User: The target is peptide deformylase 1 from Pseudomonas syringae pv. tomato: MAILNILEFPDSRLRTLAKPVAMVDDGIRQLVDDMFETMYEAPGIGLAATQVNVHKRVVVMDLSEDRSAPMVFINPEIEKLTDEMDQYQEGCLSVPGFYENVDRPQKVRVKALDRDGKPYELVAEGLLAICIQHECDHLNGKLFVDYLSNLKRDRIKKKLEKQHKLNA

The starting nanobody is: EVQLVESGGGLVQPGRSLTLSCAASGFPVSKYSMGWYRQAPGKQRELVAAIYYRRTDYIDSVRGRFTISRDNAKNSIYLQMNSLRPEDTALYYCARLIIGMSSSREAKYWGQGTQVTVSS

Computed backbone of the complex, before any changes:
Amino acid sequence: MAILNILEFPDSRLRTLAKPVAMVDDGIRQLVDDMFETMYEAPGIGLAATQVNVHKRVVVMDLSEDRSAPMVFINPEIEKLTDEMDQYQEGCLSVPGFYENVDRPQKVRVKALDRDGKPYELVAEGLLAICIQHECDHLNGKLFVDYLSNLKRDRIKKKLEKQHKLNA
Amino acid sequence: EVQLVESGGGLVQPGRSLTLSCAASGFPVSKYSMGWYRQAPGKQRELVAAIYYRRTDYIDSVRGRFTISRDNAKNSIYLQMNSLRPEDTALYYCARLIIGMSSSREAKYWGQGTQVTVSS
Repeated sequence: MAILNILEFPDSRLRTLAKPVAMVDDGIRQLVDDMFETMYEAPGIGLAATQVNVHKRVVVMDLSEDRSAPMVFINPEIEKLTDEMDQYQEGCLSVPGFYENVDRPQKVRVKALDRDGKPYELVAEGLLAICIQHECDHLNGKLFVDYLSNLKRDRIKKKLEKQHKLNA
Repeated sequence: EVQLVESGGGLVQPGRSLTLSCAASGFPVSKYSMGWYRQAPGKQRELVAAIYYRRTDYIDSVRGRFTISRDNAKNSIYLQMNSLRPEDTALYYCARLIIGMSSSREAKYWGQGTQVTVSS
């Protein structure tokens, strides 16, 4: 298993539309394993393949405190189940050090393939609903900062660009 | 019942070393993200060292001087503090961390703290 490089806003590769996985083969399973290793090492609770410069519709998540509940979403499709919104202070491995309130539907249905390519669905609420919507946005080239005012997003962008120059 | 008990603090001269210990009960330290916070008088608590899955992380002011480690057999974590400076004076807390959506680190459980005082 390998640690993959996580792209950081405002890297333009984060804006790439991910393509569906045609077949869940051993190559996809290796990607999933590498993404979990990368997510746990970061650390984080969710990671989309776009964030590691792989433009396939693959998401991994684990909301447990002890790495005991890994979840795999391949070709996920989300259906909003309510107009009620839930506000959560979101952050992202691709926007390190910044946390901002974002409103999202509080309940969604998710259809996806698992690690073996088998279809499944679930109804997500609470943190799971927030996280899966956040990660699926990445597959469409969307970041949580896109929900913020232009002023706030520009401030974050400038701070991260400054950090990248200092780390270069 | 989750408990964290810190020990090993004391009064030391600048340039000296201390090892802080944290004994955990109610959960295995090997499976959880753990950290050391410190709080100087009149300041907010700050996370100074963390140990995750397979990685450790430090704030810049202690990087290279402090080392966090764990001993799974004793269900404990440690903070080795070398080359201590007066600005390291603080109450040090062991914590079990929750990892948020973005590597945010929030302490779910803390100990009572152990005082480290660095003065000549």

Numbering is sequential along each chain. Where does the binder sit?

Reply: Its CDR1 lies against the target's E65, D66 and R67, while CDR2 meets a helix carrying target E37, Y40, E41 and A42, followed by P43. CDR3 also touches target P43 and E65, and reaches a pocket lined by target I45, Y88, E90, G91, C131 and H134, with target Y99 nearby. All structures and binding effects here are computed predictions, with no experimental measurements behind them.

User: With the start as the running best, what do binder substitutions R55→S and S103→G do together?

Reply: The pair is computed to be unfavorable. In CDR2, R55 hydrogen-bonds to the backbone of target E41 and A42, whereas the shorter serine engages E41 but misses A42. In CDR3, S103 hydrogen-bonds to target P43 through both its backbone and its hydroxyl, while glycine only grazes that proline. New hydrogen bonds to target E41, D66 and R67 apparently do not compensate, and this mutant alone cannot assign the blame.

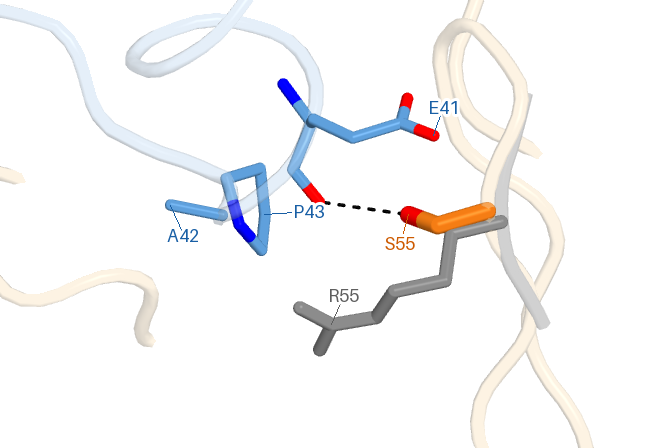
R55→S is shown near target E41, A42 and P43, with the old side chain gray, the new one orange and target residues blue. Each close-up shows one of several predicted models, with close polar atoms joined by dashes; the text follows the consensus of the predictions, so the two can differ.

User: What about Y53→T with S103→G?

Reply: This mutant is predicted to be severely damaging. Binder Y53, in CDR2, hydrogen-bonds to target E37 and rests against E37, Y40 and R67. Threonine has a hydroxyl but lacks the ring and its reach. No reliable binding arrangement emerges, so the new contacts cannot be described, and neither substitution is kept.

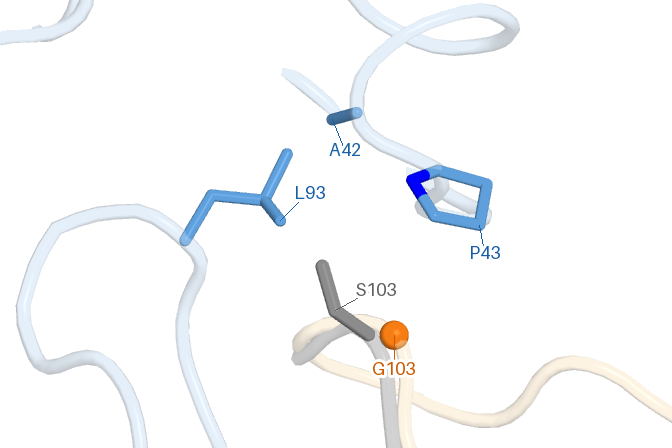
S103→G is shown beside target A42, P43 and L93.

User: How does Y52→I with R54→H fare?

Reply: It is far less likely to bind, by the model. In the starting CDR2, Y52 lies against target P43 and R54 forms a salt bridge with target E37. Isoleucine replaces a flat ring with a branched chain, and histidine is shorter than arginine and mostly uncharged. Either could explain why the mutant cannot be placed with confidence.

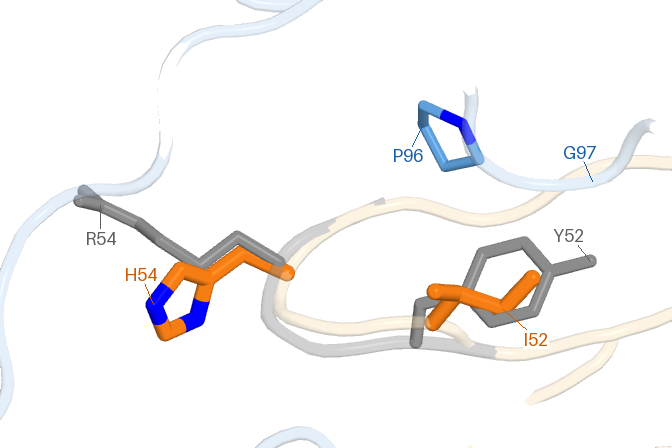
Y52→I and R54→H appear with target P96 and G97, the old binder overlaid on the new pose.

User: And Y52→M alone?

Reply: That is computed to be strongly unfavorable, and the binder's position becomes uncertain. Flexible methionine may be a poor stand-in for the tyrosine against target P43 in this design, but without a dependable structure the cause stays open.

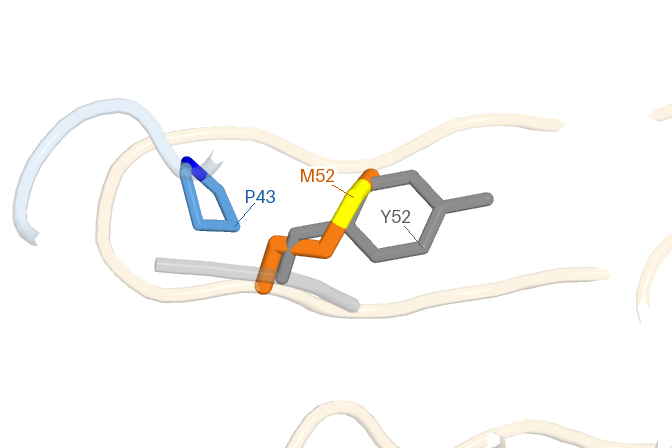
Y52→M appears with target P43, the old binder overlaid on the new pose.

User: What does S103→G do by itself?

Reply: It is predicted to be tolerated, ranking about level with the start, which remains the running best. The hydrogen bonds from binder S103 to target P43 disappear, as does the salt bridge from binder R54 to target E37, while binder K31 gains a backbone hydrogen bond to target R67. The serine thus seems dispensable, which points to R55→S and Y53→T as the likely liabilities in the earlier pairs.

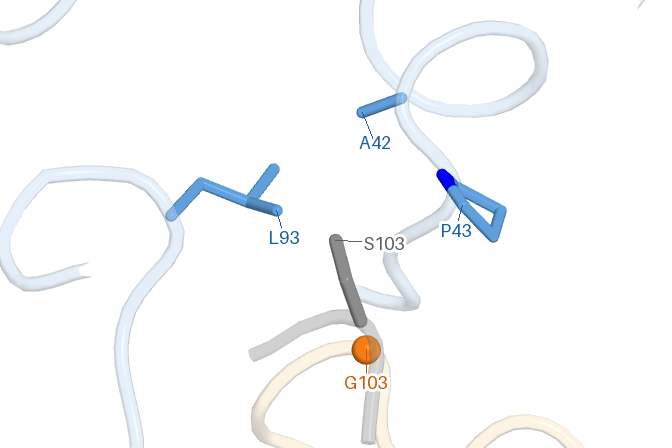
S103→G is drawn with target A42, P43 and L93.

User: What happens with R55→V and I99→W?

Reply: Together they are predicted to be highly damaging. Valine cannot reproduce the side-chain hydrogen bonds from binder R55 to the target backbone, and tryptophan adds considerable bulk in CDR3 where I99 touches target P43. The complex is too uncertain to show which matters more.

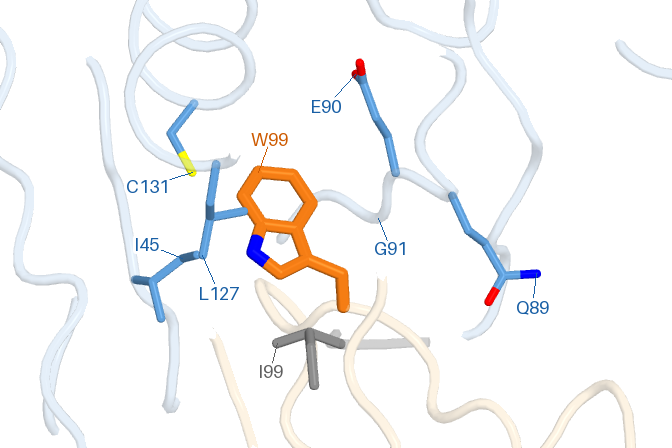
I99→W is shown with target I45, Q89, E90, G91, L127 and C131, the old binder superposed on the new pose.

User: And K31→E with R54→N?

Reply: By the model, this mutant is much less likely to bind, and it has no trustworthy placement. Binder K31, in CDR1, sits against target D66, and binder R54 pairs with target E37. Removing both positive charges and adding a negative one plausibly suits this acidic surface poorly, though the two effects are not separated.

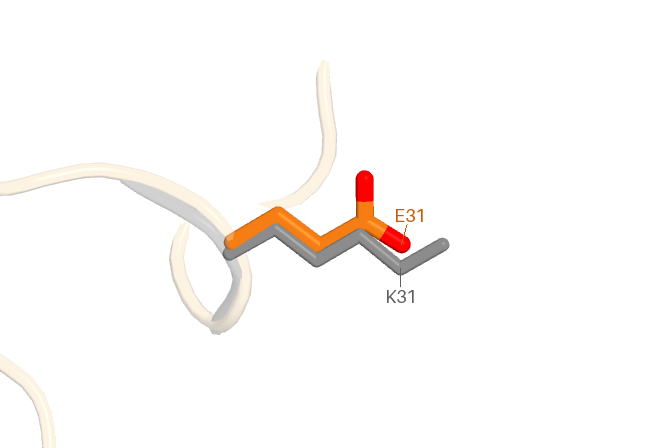
K31→E is shown with the old binder superposed on the new pose and no target residue near enough to draw.

User: How about K31→H with S103→K?

Reply: The combination is computed to be very unfavorable. Histidine largely removes the charge beside target D66, and lysine puts a long, charged chain where a small serine meets target P43. Lost attraction or crowding could be responsible, but no convincing complex is available to check.

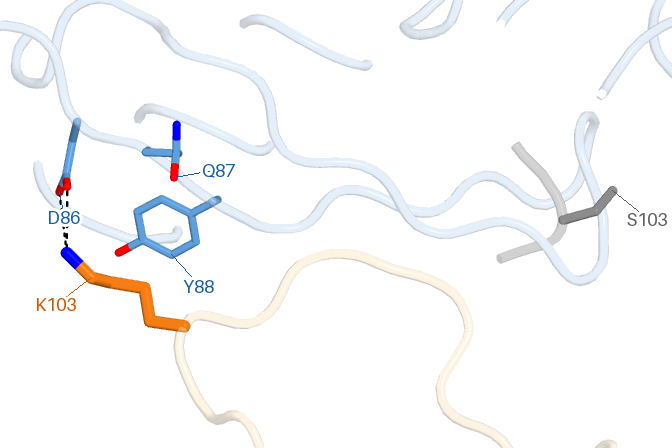
S103→K is shown with target D86, Q87 and Y88, the old binder superposed on the new pose.

User: What comes of S103→G with R105→F?

Reply: This pair is predicted to be advantageous and becomes the running best. In CDR3, R105 has no consistent target partner, whereas F105 settles against target P43, and binder G103 only brushes target P43 and L93. Binder S102 also gains a hydrogen bond to target Y99. Since S103→G alone is neutral, the phenylalanine probably supplies the gain, at least alongside glycine. Aromatic rings often stack well on proline.

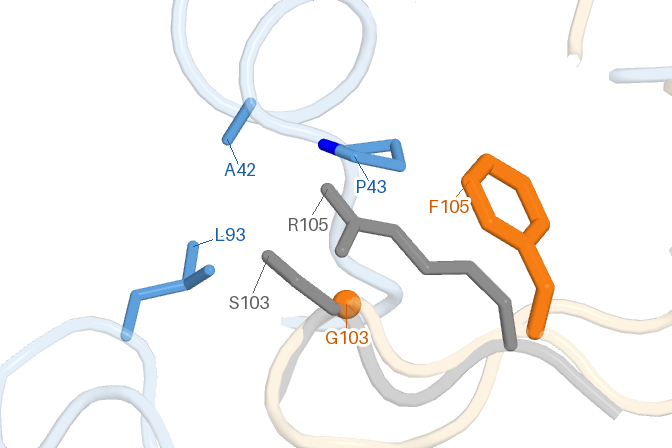
S103→G and R105→F are drawn with target A42, P43 and L93.

User: On that background, what does I99→P do?

Reply: It makes the nanobody more likely to bind, by the model, and is carried forward. Binder I99 touches target P43, G44 and I45, and proline keeps P43 and I45. Nearby, the backbone of binder M101 gains hydrogen bonds to target C92, L93 and Y99. Proline restricts backbone motion, so it may help by holding CDR3 in a suitable shape.

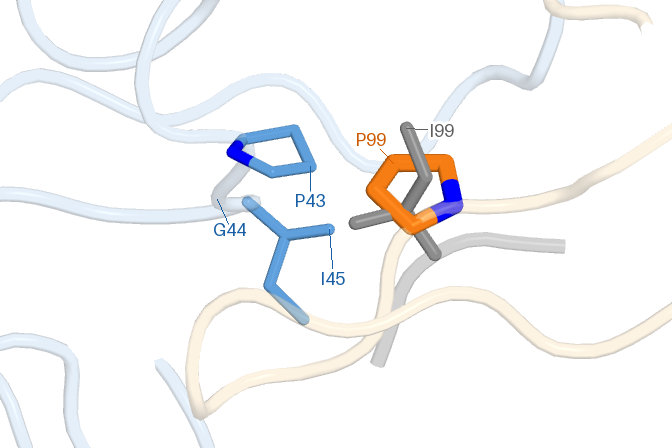
I99→P is shown against target P43, G44 and I45.

User: And S104→V?

Reply: Valine here is computed to be unfavorable, so serine stays. S104 in CDR3 hydrogen-bonds to target Y99, while valine offers only nonpolar contact. The side chain of binder S102 also loses its hydrogen bonds to the target backbone, although other contacts form. A polar partner for target Y99 seems preferable.

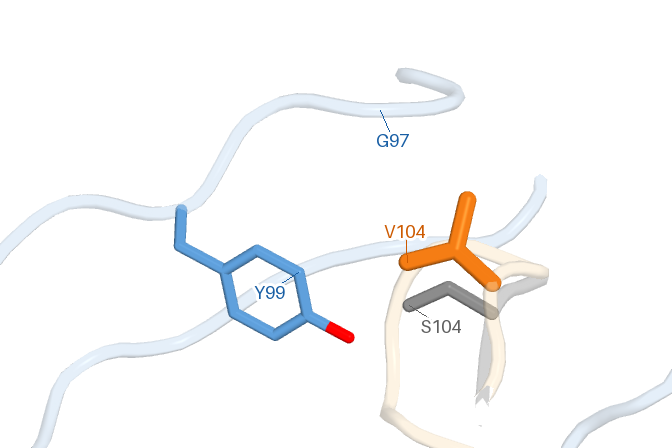
S104→V is shown near target G97 and Y99.

User: What does Y53→T do on its own?

Reply: It is predicted to be severely damaging. In the running best, binder Y53 hydrogen-bonds to target E37 and nestles among E37, Y40, E41 and R67. With threonine, no dependable pose remains. This isolates the substitution and suggests that the site needs a large ring with a hydroxyl at its far end.

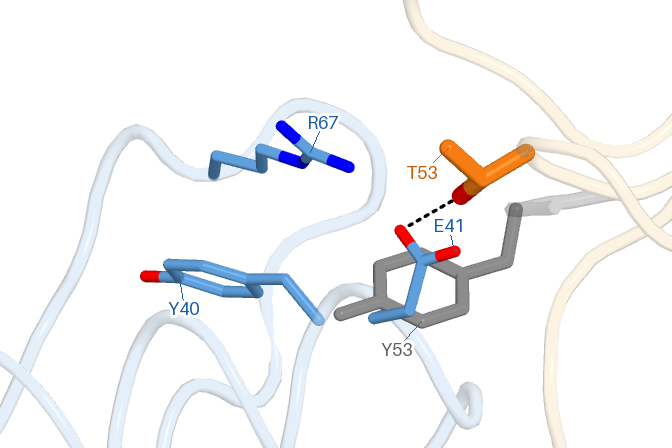
Y53→T appears with target Y40, E41 and R67, the old binder overlaid on the new pose.

User: How does S102→G compare?

Reply: It is computed to be slightly favorable and joins the running best. S102 in CDR3 hydrogen-bonds to the backbone of target C92, V95 and G97, while glycine retains only a backbone hydrogen bond to target Y99. Binder M101 regains contact with target C131 but loses its backbone bonds to C92 and L93. These contacts do not readily explain the small gain.

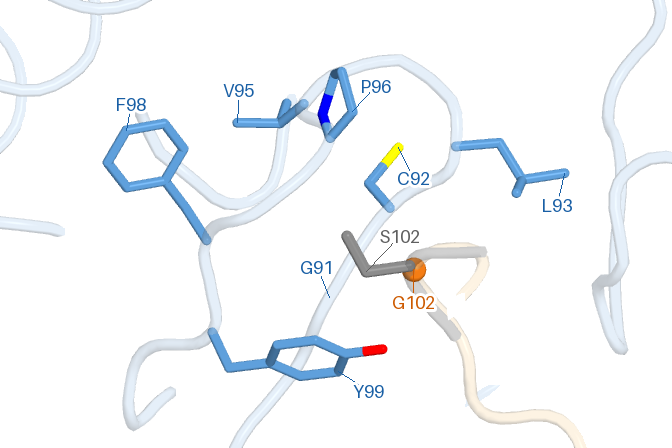
S102→G is drawn among target G91, C92, L93, V95, P96, F98 and Y99.

User: What about Y52→K?

Reply: Lysine is predicted to be tolerated, with no clear gain, so tyrosine stays. Binder Y52 now touches target E41 and P43 and hydrogen-bonds to the E41 backbone. Lysine keeps that bond and trades the P43 contact for a salt bridge with E41, which may compensate. A ring is therefore not essential in this background, which differs from the one used for methionine.

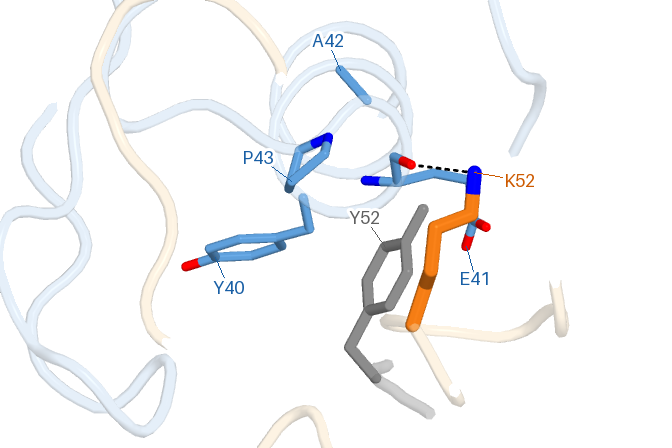
Y52→K is shown beside target Y40, E41, A42 and P43.

User: And M101→Q?

Reply: This mutant is far less likely to bind, by the model. M101 in CDR3 occupies the pocket formed by target I45, Y88, E90, G91, C131 and H134, and with glutamine the binder finds no reliable position. The two side chains are similar in size, so the likely problem is burying a polar amide where a hydrophobic thioether fits.

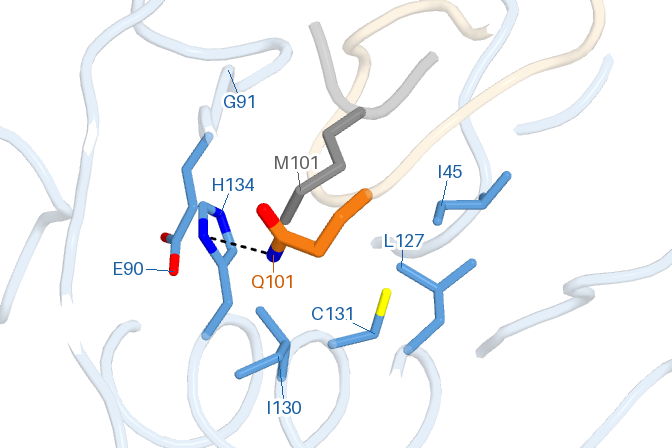
M101→Q is drawn among target I45, E90, G91, L127, I130, C131 and H134.

User: What do S104→H and F105→W do together?

Reply: The mutant is about as likely to bind as the running best, by the model, and is not adopted. Binder H104 preserves the hydrogen bond to target Y99 and also leans against it, while binder W105 covers target P43 as phenylalanine does. Each seems to preserve its position's role, though opposing effects could cancel.

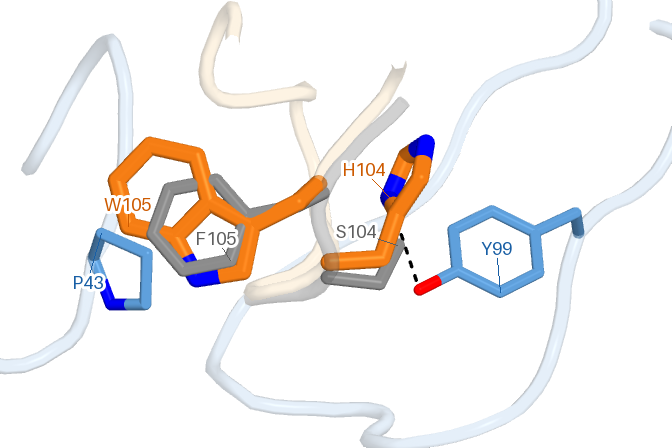
S104→H and F105→W are shown with target P43 and Y99.

User: How does Y52→F fare?

Reply: It is computed to be roughly neutral, leaving the running best unchanged. Phenylalanine keeps the contact with target P43 but has no hydroxyl for the E41 backbone. Binder R55 picks up hydrogen bonds to the backbone of target E41 and A42, perhaps offsetting this and some lost CDR3 contacts.

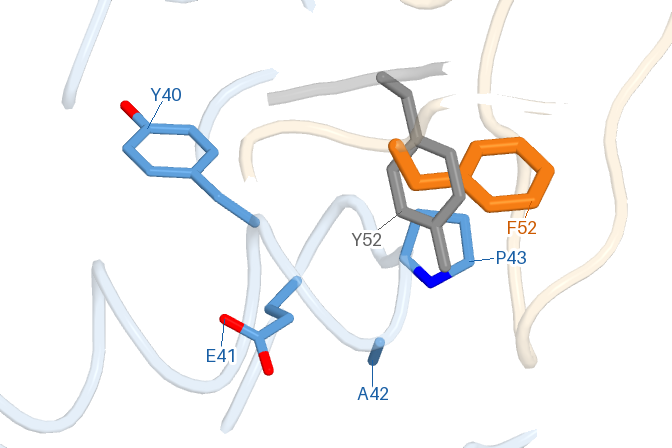
Y52→F is shown beside target Y40, E41, A42 and P43.

User: And P99→L?

Reply: Leucine is predicted to be damaging, so proline stays. It touches target G44 as well as P43 and I45, much as isoleucine does, but binder K31, Y52 and S104 lose hydrogen bonds while binder R55 gains some. This supports the inference that loop shape matters more here than added side-chain contact.

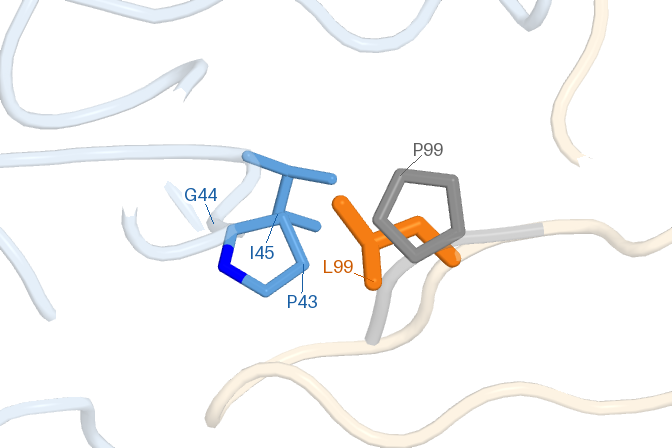
P99→L is shown against target P43, G44 and I45.

User: Which design ranks highest overall?

Reply: The one carrying I99→P, S102→G, S103→G and R105→F. It is far more likely to bind than the start, by the model, and its interface is predicted with confidence.

Its sequence is: EVQLVESGGGLVQPGRSLTLSCAASGFPVSKYSMGWYRQAPGKQRELVAAIYYRRTDYIDSVRGRFTISRDNAKNSIYLQMNSLRPEDTALYYCARLIPGMGGSFEAKYWGQGTQVTVSS

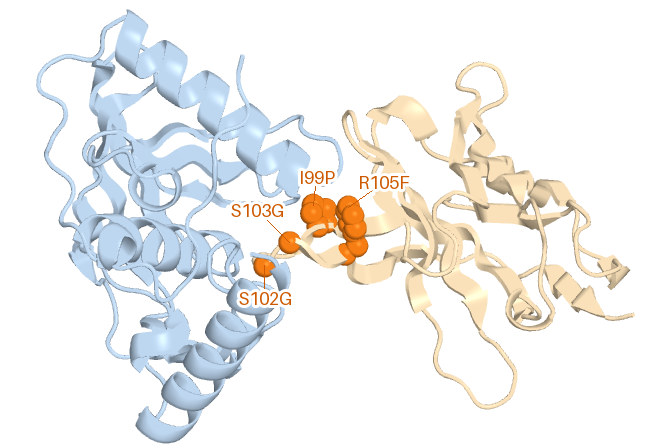
The whole final complex is shown with the target pale blue, the binder pale orange and side chains that differ from the start as orange spheres.

User: What does this target want from a binder?

Reply: The predictions favor two anchors: hydrophobic methionine at binder position 101, in the pocket around target I45, C131 and H134, and tyrosine at binder position 53, against target E37, Y40 and R67. In CDR3 they also favor proline at 99, an aromatic ring at 105 for target P43, and a hydrogen-bonding side chain at 104 for target Y99. Glycine is slightly preferred at binder position 102 and tolerated at 103.

Positive binder residues complement the acidic patches, with R54 and R55 facing target E37 and E41, and R96 and K108 facing target E65, although none is tested alone. Binder position 52 accepts tyrosine, phenylalanine or lysine in the final background, while methionine fares badly in the starting one.

The predictions argue against threonine at binder position 53, glutamine at 101, valine at 104 and leucine in place of proline at 99. More tentatively, since the evidence comes from paired substitutions, they also disfavor removing the positive side chains at binder positions 31, 54 and 55.